Design review of a minibinder against decapod mannose-binding protein

The target is a mannose-binding protein from Decapoda, or possibly one domain of it. Its site for this 68-residue, two-helix minibinder consists mostly of loops.

Target sequence: MTNSVVGAYIRRSVGITSTFIRVLIMVDAQREGSQYHFAWKHDGNREYTWNGANGYCSGLGSGWKGVSIETSGESGFINEIVGDAGLPWVWTGGQRKGRDFSWPSGKPFKGLNWSHTGLTGKRQPDNREPGGENCLAILNNFYKDGVKWHDVGCSHQKSIICEKS

Starting binder sequence: NEKEKEEQREEYLKDIALKLKMIAEIISDIGEKIKNGTASLRQIINAAKEVKYLTEMAQRQISRIEAL

Here is the predicted structure of the unmutated complex.
């Protein structure tokens, strides 16, 4: 949640239209030394392309990036967040570079939660969309397979989970 | 070659059909909840987003068929 500013204080002491908007980073959760921000709680339900969503995270301040999901425990934690939010999908920081996915953290990528059932019943990642499915999203039971990772087209619009370690 | 193009066309068509089937299921499910008065605003909005997403994916596949 960002706090916009001093509106009430300004109305009496300033006859000008100067408005200060302070972006306060709302840390929505902490786990094992990481801080997390869930964009949908703070941005009026906006959705973004993968690049836009990761730009949102970078704009929160130094060290903020799209989430990197590096352990099974973190994957379970993130799955609960997505499920509880009731959103159909969210972006992560995961992106295919060449043949392999990578995280913005630079730590090794492990395919901890890929869907096994996708649209055609095939295991993710399946790279089925034209132009390639190069961006990692979490889909919330979209294919009736639970909260799972899918490679999807990067131009699709979703909210995002941001992380600072 | 022409055999590869025909196989590709069939794959795109199957994908479109699956997406249309998913759209129909989503519409049926949310329609039932609306009729019964059990649909939340969030559920309605999510269904609309899901239908839009599937439609966009199908449109891209149609464009690929037309380019063969």
């Amino acid at each position: 949640m960002t706090n916009s500013v001093v509106g009430a204080y300004i109305r009496r002491s300033v006859g000008i239209t100067s408005t200060f908007i302070r972006v306060l980073i709302m840390v929505d959760a902490q786990r094992e030394g990481s801080q997390y921000h869930f964009a949908w709680k703070h941005d009026g339900n906006r959705e973004y392309t993968w690049n836009g969503a990761n730009g949102y995270c970078s704009g929160l301040g130094s060290g903020w990036k799209g989430v990197s999901i590096e352990t099974s425990g973190e994957s379970g934690f993130i799955n609960e967040i997505v499920g509880d939010a009731g959103l159909p999908w969210v972006w992560t920081g995961g992106q295919r570079k060449g043949r392999d996915f990578s995280w913005p953290s630079g730590k090794p990528f492990k395919g901890l939660n890929w869907s096994h059932t996708g649209l055609t019943g095939k295991r993710q990642p399946d790279n089925r969309e034209p132009g390639g499915e190069n961006c990692l999203a979490i889909l919330n039971n979209f294919y009736k397979d639970g909260v799972k990772w899918h490679d999807v087209g990067c131009s699709h619009q979703k909210s995002i989970i941001c992380e600072k370690s | 070659n022409e055999k590869e193009k025909e196989e590709q066309r069939e794959e795109y068509l199957k994908d479109i059909a699956l997406k249309l089937k998913m759209i129909a299921e989503i519409i049926s499910d949310i329609g039932e909840k609306i009729k019964n008065g059990t649909a939340s605003l969030r559920q309605i909005i999510n269904a609309a987003k899901e239908v839009k997403y599937l439609t966009e994916m199908a449109q891209r596949q149609i464009s690929r068929i037309e380019a063969l």

The site offers aromatic rings (Trp89, Phe142, Tyr143, His156), other nonpolar surfaces (Pro88, Leu119, Pro130) and charges (Glu47, Arg128, Glu129). Nothing here is measured experimentally; all structures and binding effects are computational predictions. Every substitution is in the binder, and each mutant is compared with the template, meaning the best design so far.

A quick pass on p.Met57Ser predicts a large loss of binding. Met57, on helix 2, only grazes target Glu129, yet with serine the binder cannot be placed reliably. So faint a contact does not explain the loss, though methionine's bulk may support the surrounding packing. The starting design remains the template.

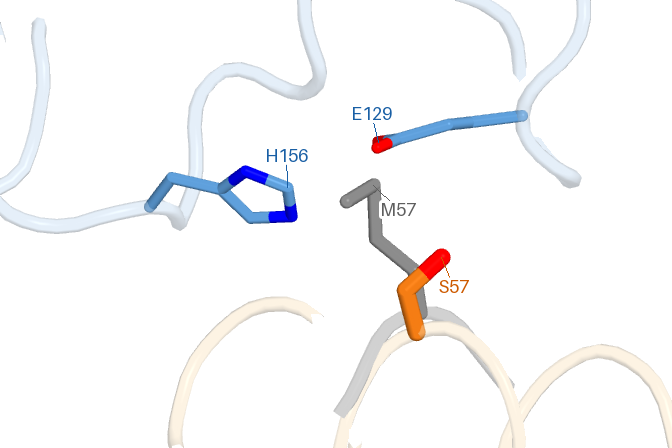
Close-up of p.Met57Ser laid onto the template's pose, with the old side chain in gray, the new one in orange, and target Glu129 and His156 in blue. These views use one predicted model apiece and draw its polar contacts as dashes; the discussion ignores those that don't recur across predictions.

Modeling suggests that with p.Glu11Phe the binder keeps about the same affinity. Both side chains at this helix 1 position merely brush target Arg128, so the ring apparently finds little to cover. Glu11 stays.

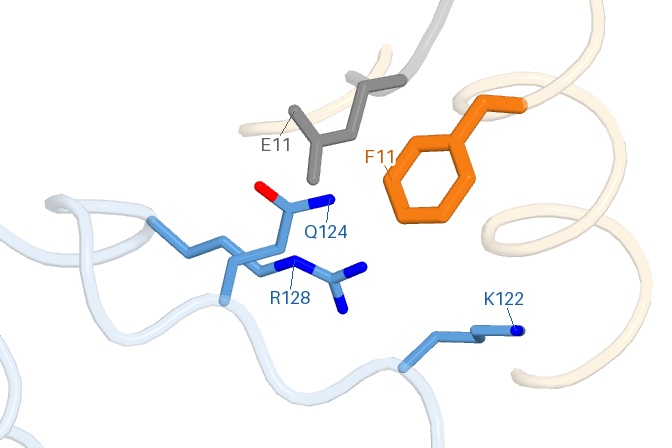
Close-up of p.Glu11Phe with target Lys122, Gln124 and Arg128.

The substitution p.Gln61Phe is predicted to make the binder more potent than the template. On helix 2, glutamine hardly reaches target Arg128, whereas phenylalanine rests against both Arg128 and Pro130. A flat ring plausibly suits the proline and the long arginine side chain. Binder Glu56 also gains a hydrogen bond to target His156, and this mutant becomes the template.

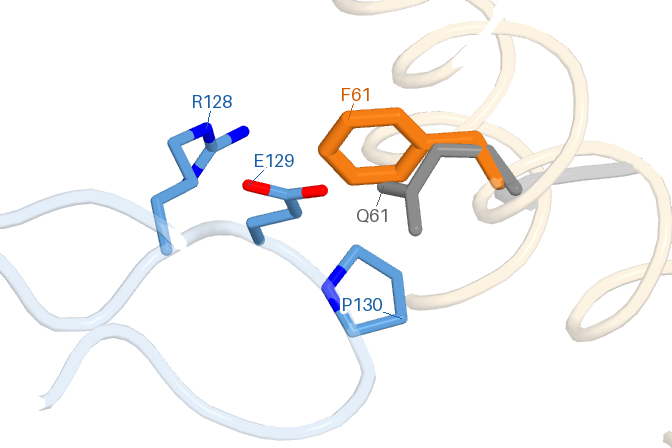
Close-up of p.Gln61Phe with target Arg128, Glu129 and Pro130.

At first look, p.Glu50Asp seems to hurt predicted binding badly. Glu50, on helix 2, lies against target Pro88, Trp89 and Phe142, while the aspartate mutant has no dependable binding arrangement. The charge is unchanged, which suggests that glutamate's extra reach is what matters. Glu50 is retained.

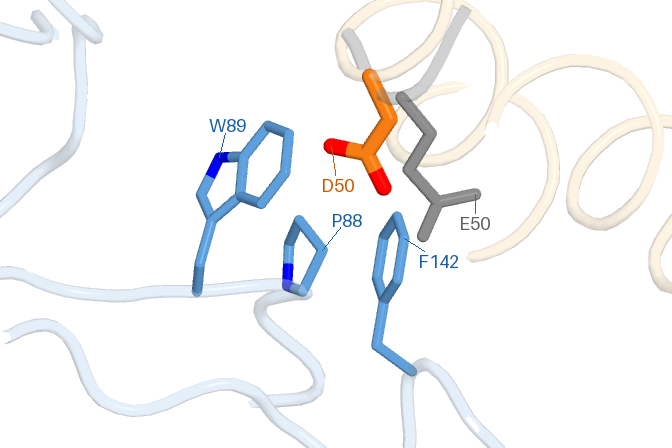
Close-up of p.Glu50Asp with target Pro88, Trp89 and Phe142.

Modeling suggests that the binder gains affinity upon p.Lys19Ile. In the template, this helix 1 lysine only skims target Tyr143. Isoleucine settles against target Leu119, probably a better match of two aliphatic side chains. Elsewhere, binder Met57 closes on target Glu129 and binder Arg60 hydrogen-bonds to the backbone of target Pro130, although binder Met22 leaves Leu119. Ile19 is carried forward.

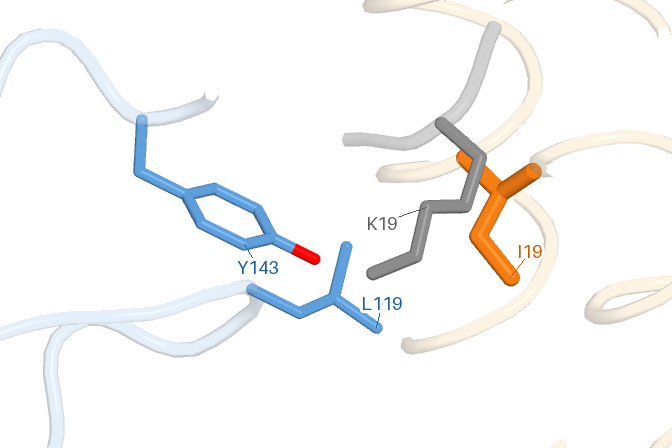
Close-up of p.Lys19Ile with target Leu119 and Tyr143.

With p.Glu56Tyr, the binder is expected to be less potent than the template. Glu56, on helix 2, hydrogen-bonds to target His156, while tyrosine simply leans on it. The hydrogen bond from binder Lys52 to target Gln157 also disappears. Ring contact appears a poor trade for these polar links, and Glu56 stays.

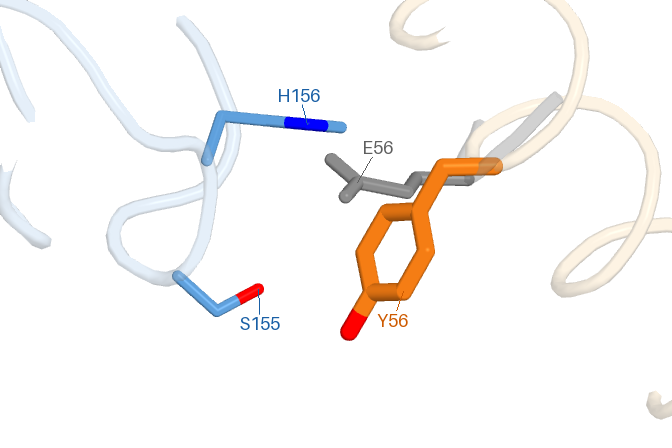
Close-up of p.Glu56Tyr with target Ser155 and His156.

A quick check of p.Ile19Trp points to weaker predicted binding. Tryptophan hydrogen-bonds to target Tyr143 but gives up isoleucine's contact with target Leu119. Binder Arg60 also loses its packing against target Glu129 and its bond to the Pro130 backbone. The compact aliphatic side chain seems the better fit and is kept.

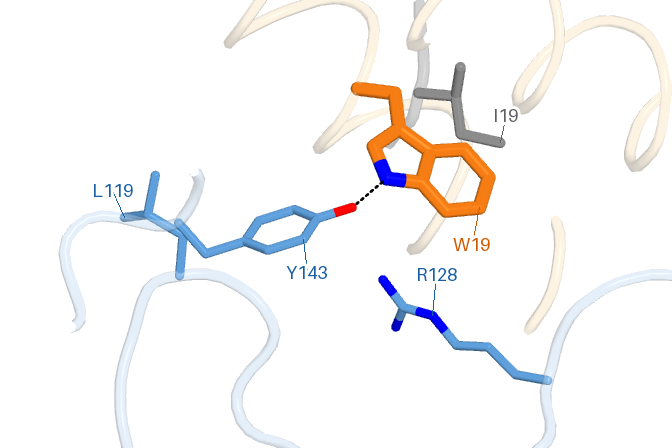
Close-up of p.Ile19Trp with target Leu119, Arg128 and Tyr143.

Modeling indicates that the binder loses affinity upon p.Tyr53Asp + p.Arg64Asn, both on helix 2. Tyr53 contacts target Trp89, Phe142 and His156; aspartate keeps Trp89 and His156 and hydrogen-bonds to the latter, but misses Phe142. Asn64 meets target Pro130 as arginine does. Hydrogen bonds from binder Lys52 to target Gln157 and from binder Arg60 to target Pro130 are lost. Removing a ring from an aromatic patch is a plausible cause, but neither substitution is tested alone. Neither is kept.

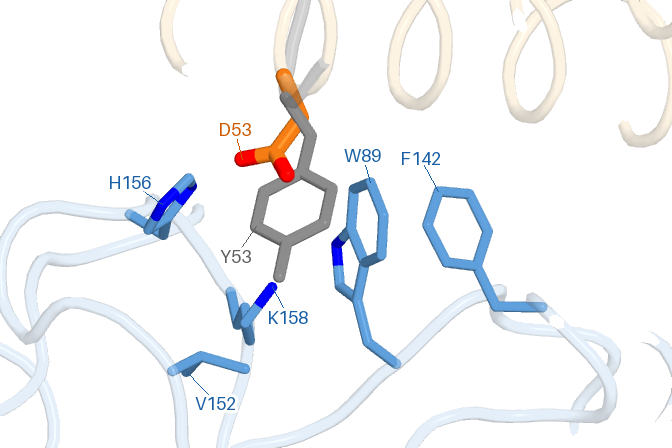
Close-up of p.Tyr53Asp with target Trp89, Phe142 and His156.

The substitution p.Met57Glu is predicted to leave the binder far less potent. Methionine lies against target Glu129, and glutamate puts a second negative charge there. It gains contact and a hydrogen bond with target His156, but binder Lys52 loses its bond to target Gln157, and binder Arg60 loses its Glu129 packing and Pro130 backbone bond. Repulsion probably contributes, although the serine result suggests that losing nonpolar bulk is costly too. Met57 stays.

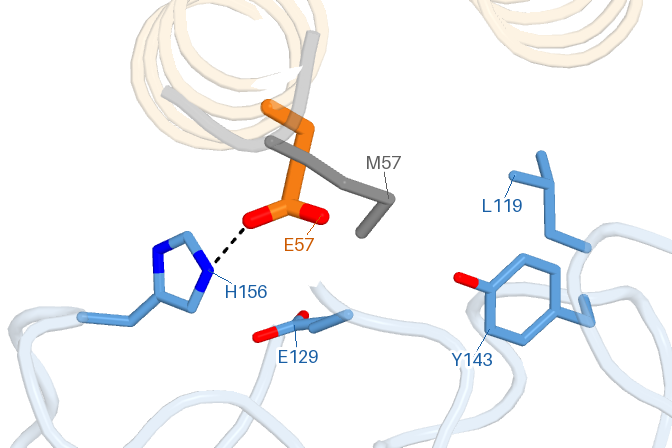
Close-up of p.Met57Glu with target Leu119, Glu129, Tyr143 and His156.

On a quick pass, p.Arg64Ile seems neutral for predicted binding. Either side chain sits against target Pro130, so that contact apparently needs no positive charge. The template is unchanged.

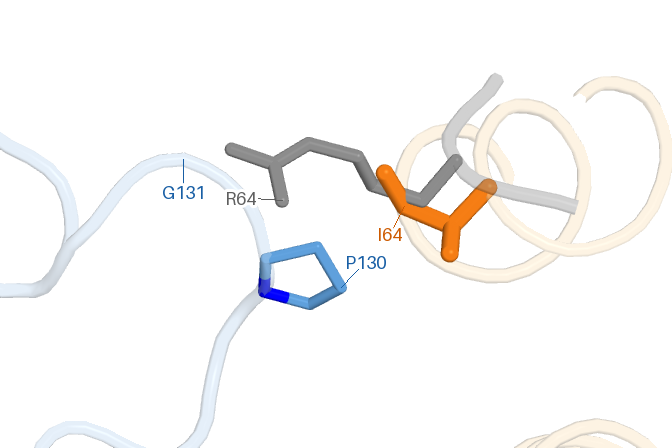
Close-up of p.Arg64Ile with target Pro130 and Gly131.

Modeling suggests that p.Arg60Trp costs the binder affinity. Arg60, on helix 2, runs along target Glu129, Pro130 and Gly131, with a salt bridge to Glu129 and hydrogen bonds to the backbone of Pro130 and Gly132. Tryptophan makes no lasting contact. Binder Asp15 and Phe61 pick up target Leu119, but Phe61 leaves Pro130, and binder Lys52 and Glu56 lose their hydrogen bonds. A bulky ring seems ill suited to the polar groups here, and it is dropped.

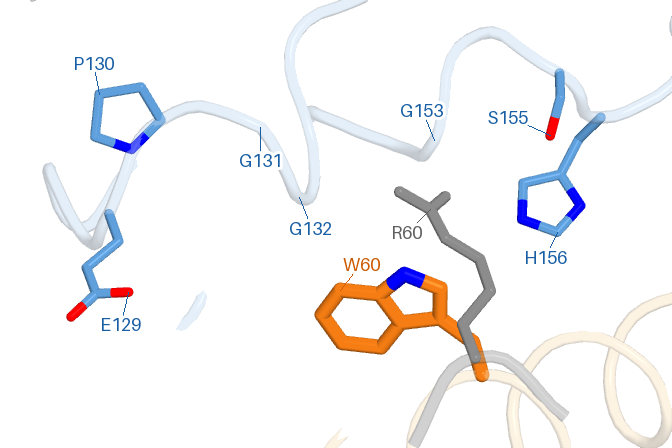
Close-up of p.Arg60Trp with target Glu129, Pro130, Gly131 and Gly132.

Together, p.Met57Thr + p.Arg60Val are expected to make the binder much less potent. Thr57 only brushes target Glu129 and His156, Val60 keeps none of arginine's loop contacts, and binder Lys49 comes away from target Trp89. Both new residues are beta-branched, which helices tend to disfavor. The result fits the earlier losses at these positions, but cannot be divided between them. The template stands.

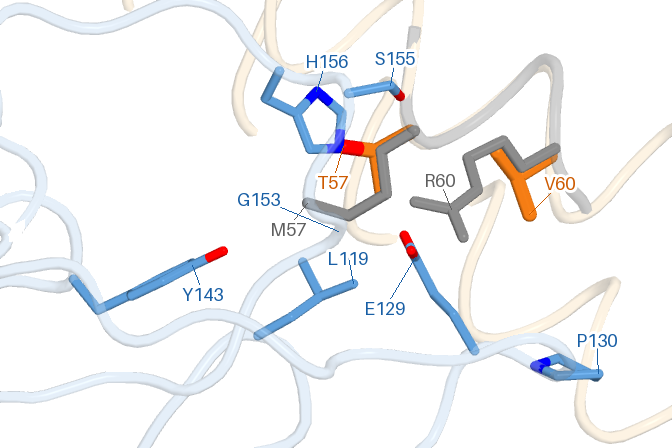
Close-up of p.Met57Thr + p.Arg60Val with target Glu129, Pro130 and His156.

At first look, p.Arg64Ala seems to help predicted binding. Alanine touches target Pro130 just as arginine does, while binder Phe61 gains target Leu119 and binder Arg60 stops packing against Pro130. These contacts do not clearly explain the gain. Since isoleucine is neutral here, alanine's small size or strong preference for helices may be responsible. Ala64 joins the template.

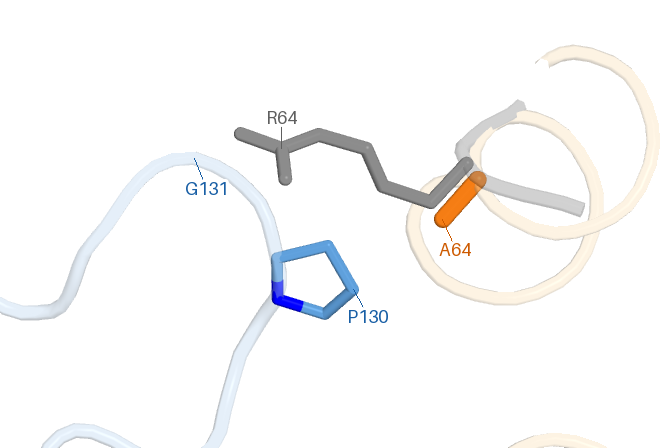
Close-up of p.Arg64Ala with target Pro130 and Gly131.

Modeling suggests that upon p.Arg60Ser + p.Phe61Tyr the binder gains affinity. In this template, Arg60 has a salt bridge to target Glu129 and a hydrogen bond to target Ser155; serine stays against Glu129 and hydrogen-bonds to it instead. Tyr61 keeps the ring's contacts with target Glu129 and Pro130, and trades packing against Leu119 and Arg128 for a hydrogen bond to the Arg128 backbone. Binder Asp15 gains contact with target Leu119. The new bonds may fit this loop more closely, though neither substitution can be credited alone. Both are carried forward.

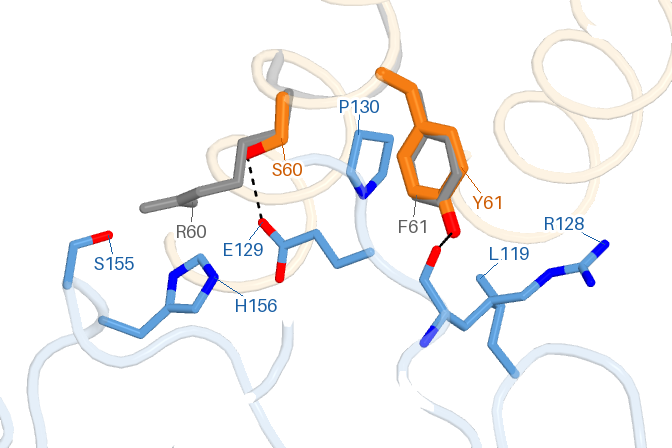
Close-up of p.Arg60Ser + p.Phe61Tyr with target Leu119, Arg128, Glu129, Pro130 and Ser155.

With p.Tyr53Phe, the binder is predicted to be about as potent as the template. Both rings contact target Trp89, Phe142 and His156, which suggests that the hydroxyl adds little. Tyr53 stays.

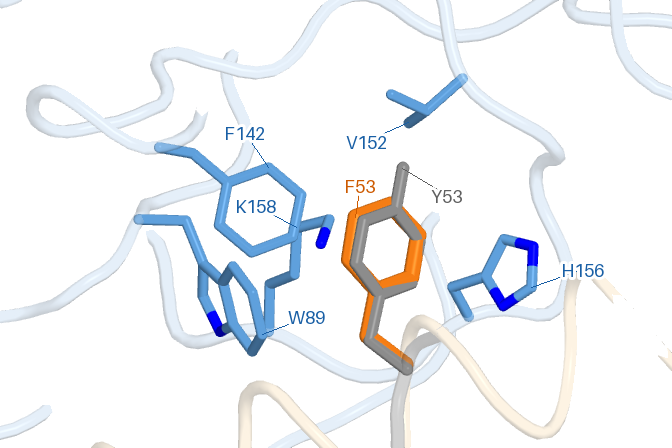
Close-up of p.Tyr53Phe with target Trp89, Phe142 and His156.

A quick check of p.Asp15Glu predicts weaker binding. This helix 1 position keeps its salt bridge to target Arg128, but its packing moves from target Leu119 to Thr120. The shorter acid may be better at holding the charge pair while staying against Leu119. Asp15 is retained.

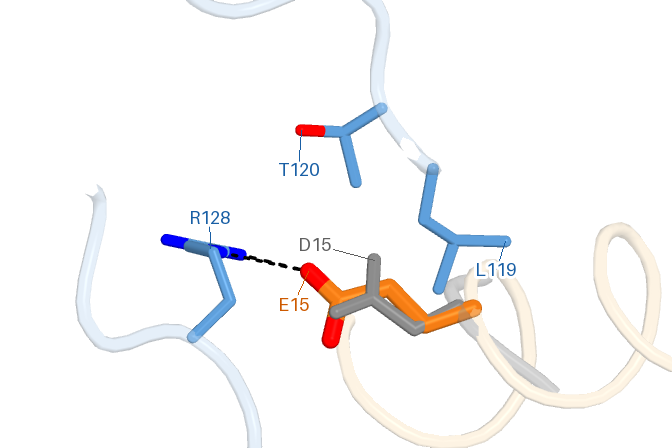
Close-up of p.Asp15Glu with target Leu119, Thr120 and Arg128.

Modeling indicates that the binder roughly retains its affinity with p.Leu18Gln. Leu18, on helix 1, touches target Leu119 and Thr120. Glutamine keeps only Leu119, which binder Tyr61 now also reaches. The position appears to tolerate a polar side chain of similar size, but the template keeps leucine.

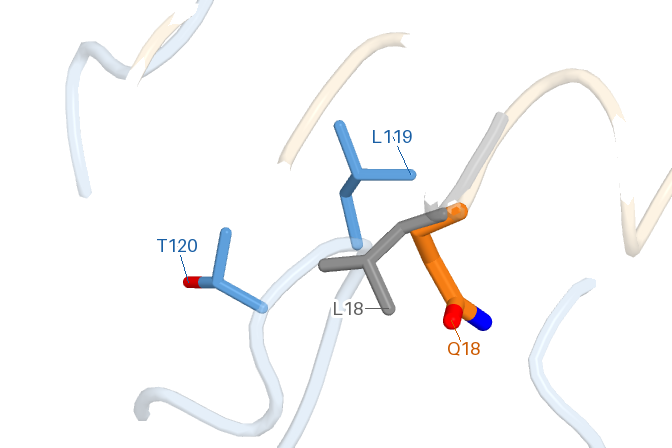
Close-up of p.Leu18Gln with target Leu119 and Thr120.

The pair p.Tyr12Ile + p.Leu54Gln is predicted to render the binder far less potent. On helix 1, Tyr12 rests on target Pro130, whereas isoleucine has no consistent partner. On helix 2, Gln54 still meets target Phe142, but presents an amide where leucine offers hydrocarbon. The lost ring contact, the added polarity or both could be responsible. Neither substitution is kept.

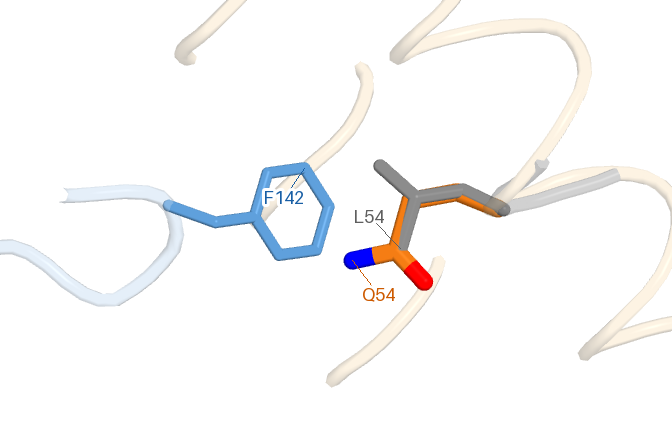
Close-up of p.Leu54Gln with target Phe142.

On a quick pass, p.Ile19Phe + p.Tyr61Asn seems to hurt predicted binding. Phe19 contacts target Leu119 as isoleucine does. Asn61 keeps target Pro130 but loses tyrosine's contact with Glu129 and its bond to the Arg128 backbone, and binder Leu18 leaves target Thr120. The contacts change more at position 61, but a cost from the larger residue at 19 cannot be excluded. The template is unchanged.

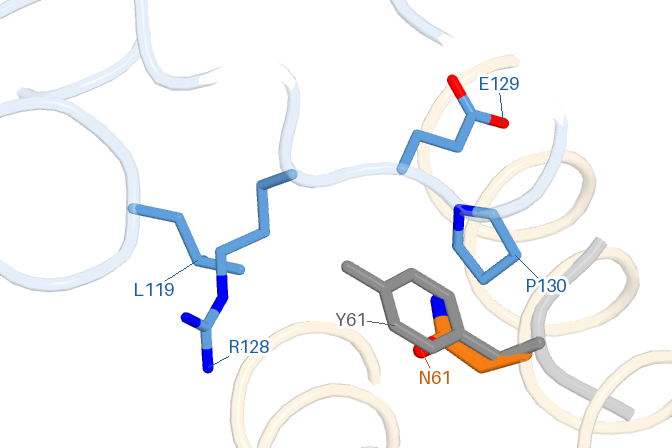
Close-up of p.Tyr61Asn with target Leu119, Arg128, Glu129 and Pro130.

The best design of the series is the start with p.Lys19Ile + p.Arg60Ser + p.Gln61Tyr + p.Arg64Ala. It ranks far above the start in predicted binding, and its interface is modeled with confidence.

Final binder sequence: NEKEKEEQREEYLKDIALILKMIAEIISDIGEKIKNGTASLRQIINAAKEVKYLTEMAQSYISAIEAL

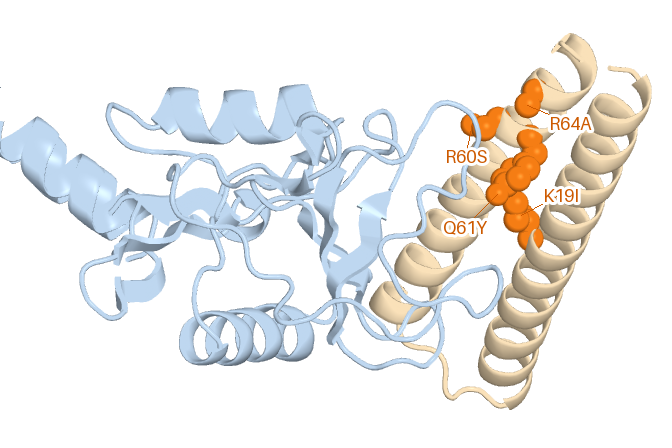
The whole final complex, with the target in pale blue, the binder in pale orange and the side chains that differ from the start as orange spheres.

The predictions favor a binder whose second helix spans the target's aromatic patch and its Arg128 to Pro130 loop. Against target Trp89 and Phe142, they favor the full length of glutamate at binder position 50, tyrosine or phenylalanine at 53, and probably leucine at 54. Along the loop, they favor methionine at 57, an aromatic ring at 61, best as tyrosine paired with serine at 60, and alanine at 64. Binder Glu56 supplies a hydrogen bond to target His156. On helix 1, the preferences are aspartate at 15 for target Arg128, isoleucine at 19 for target Leu119, and possibly tyrosine at 12 for target Pro130, while positions 11 and 18 tolerate the changes tried. Binder Met22, Asn46, Lys49 and Lys52 also contact the target but remain untested.

The predictions weigh most heavily against a small or acidic residue at binder position 57, a shorter acid at 50, and the combination of isoleucine at 12 with glutamine at 54. They also disfavor a longer acid at 15, tryptophan at 19 or 60, and tyrosine at 56. On this surface, side-chain length and shape appear to matter even where the charge already fits.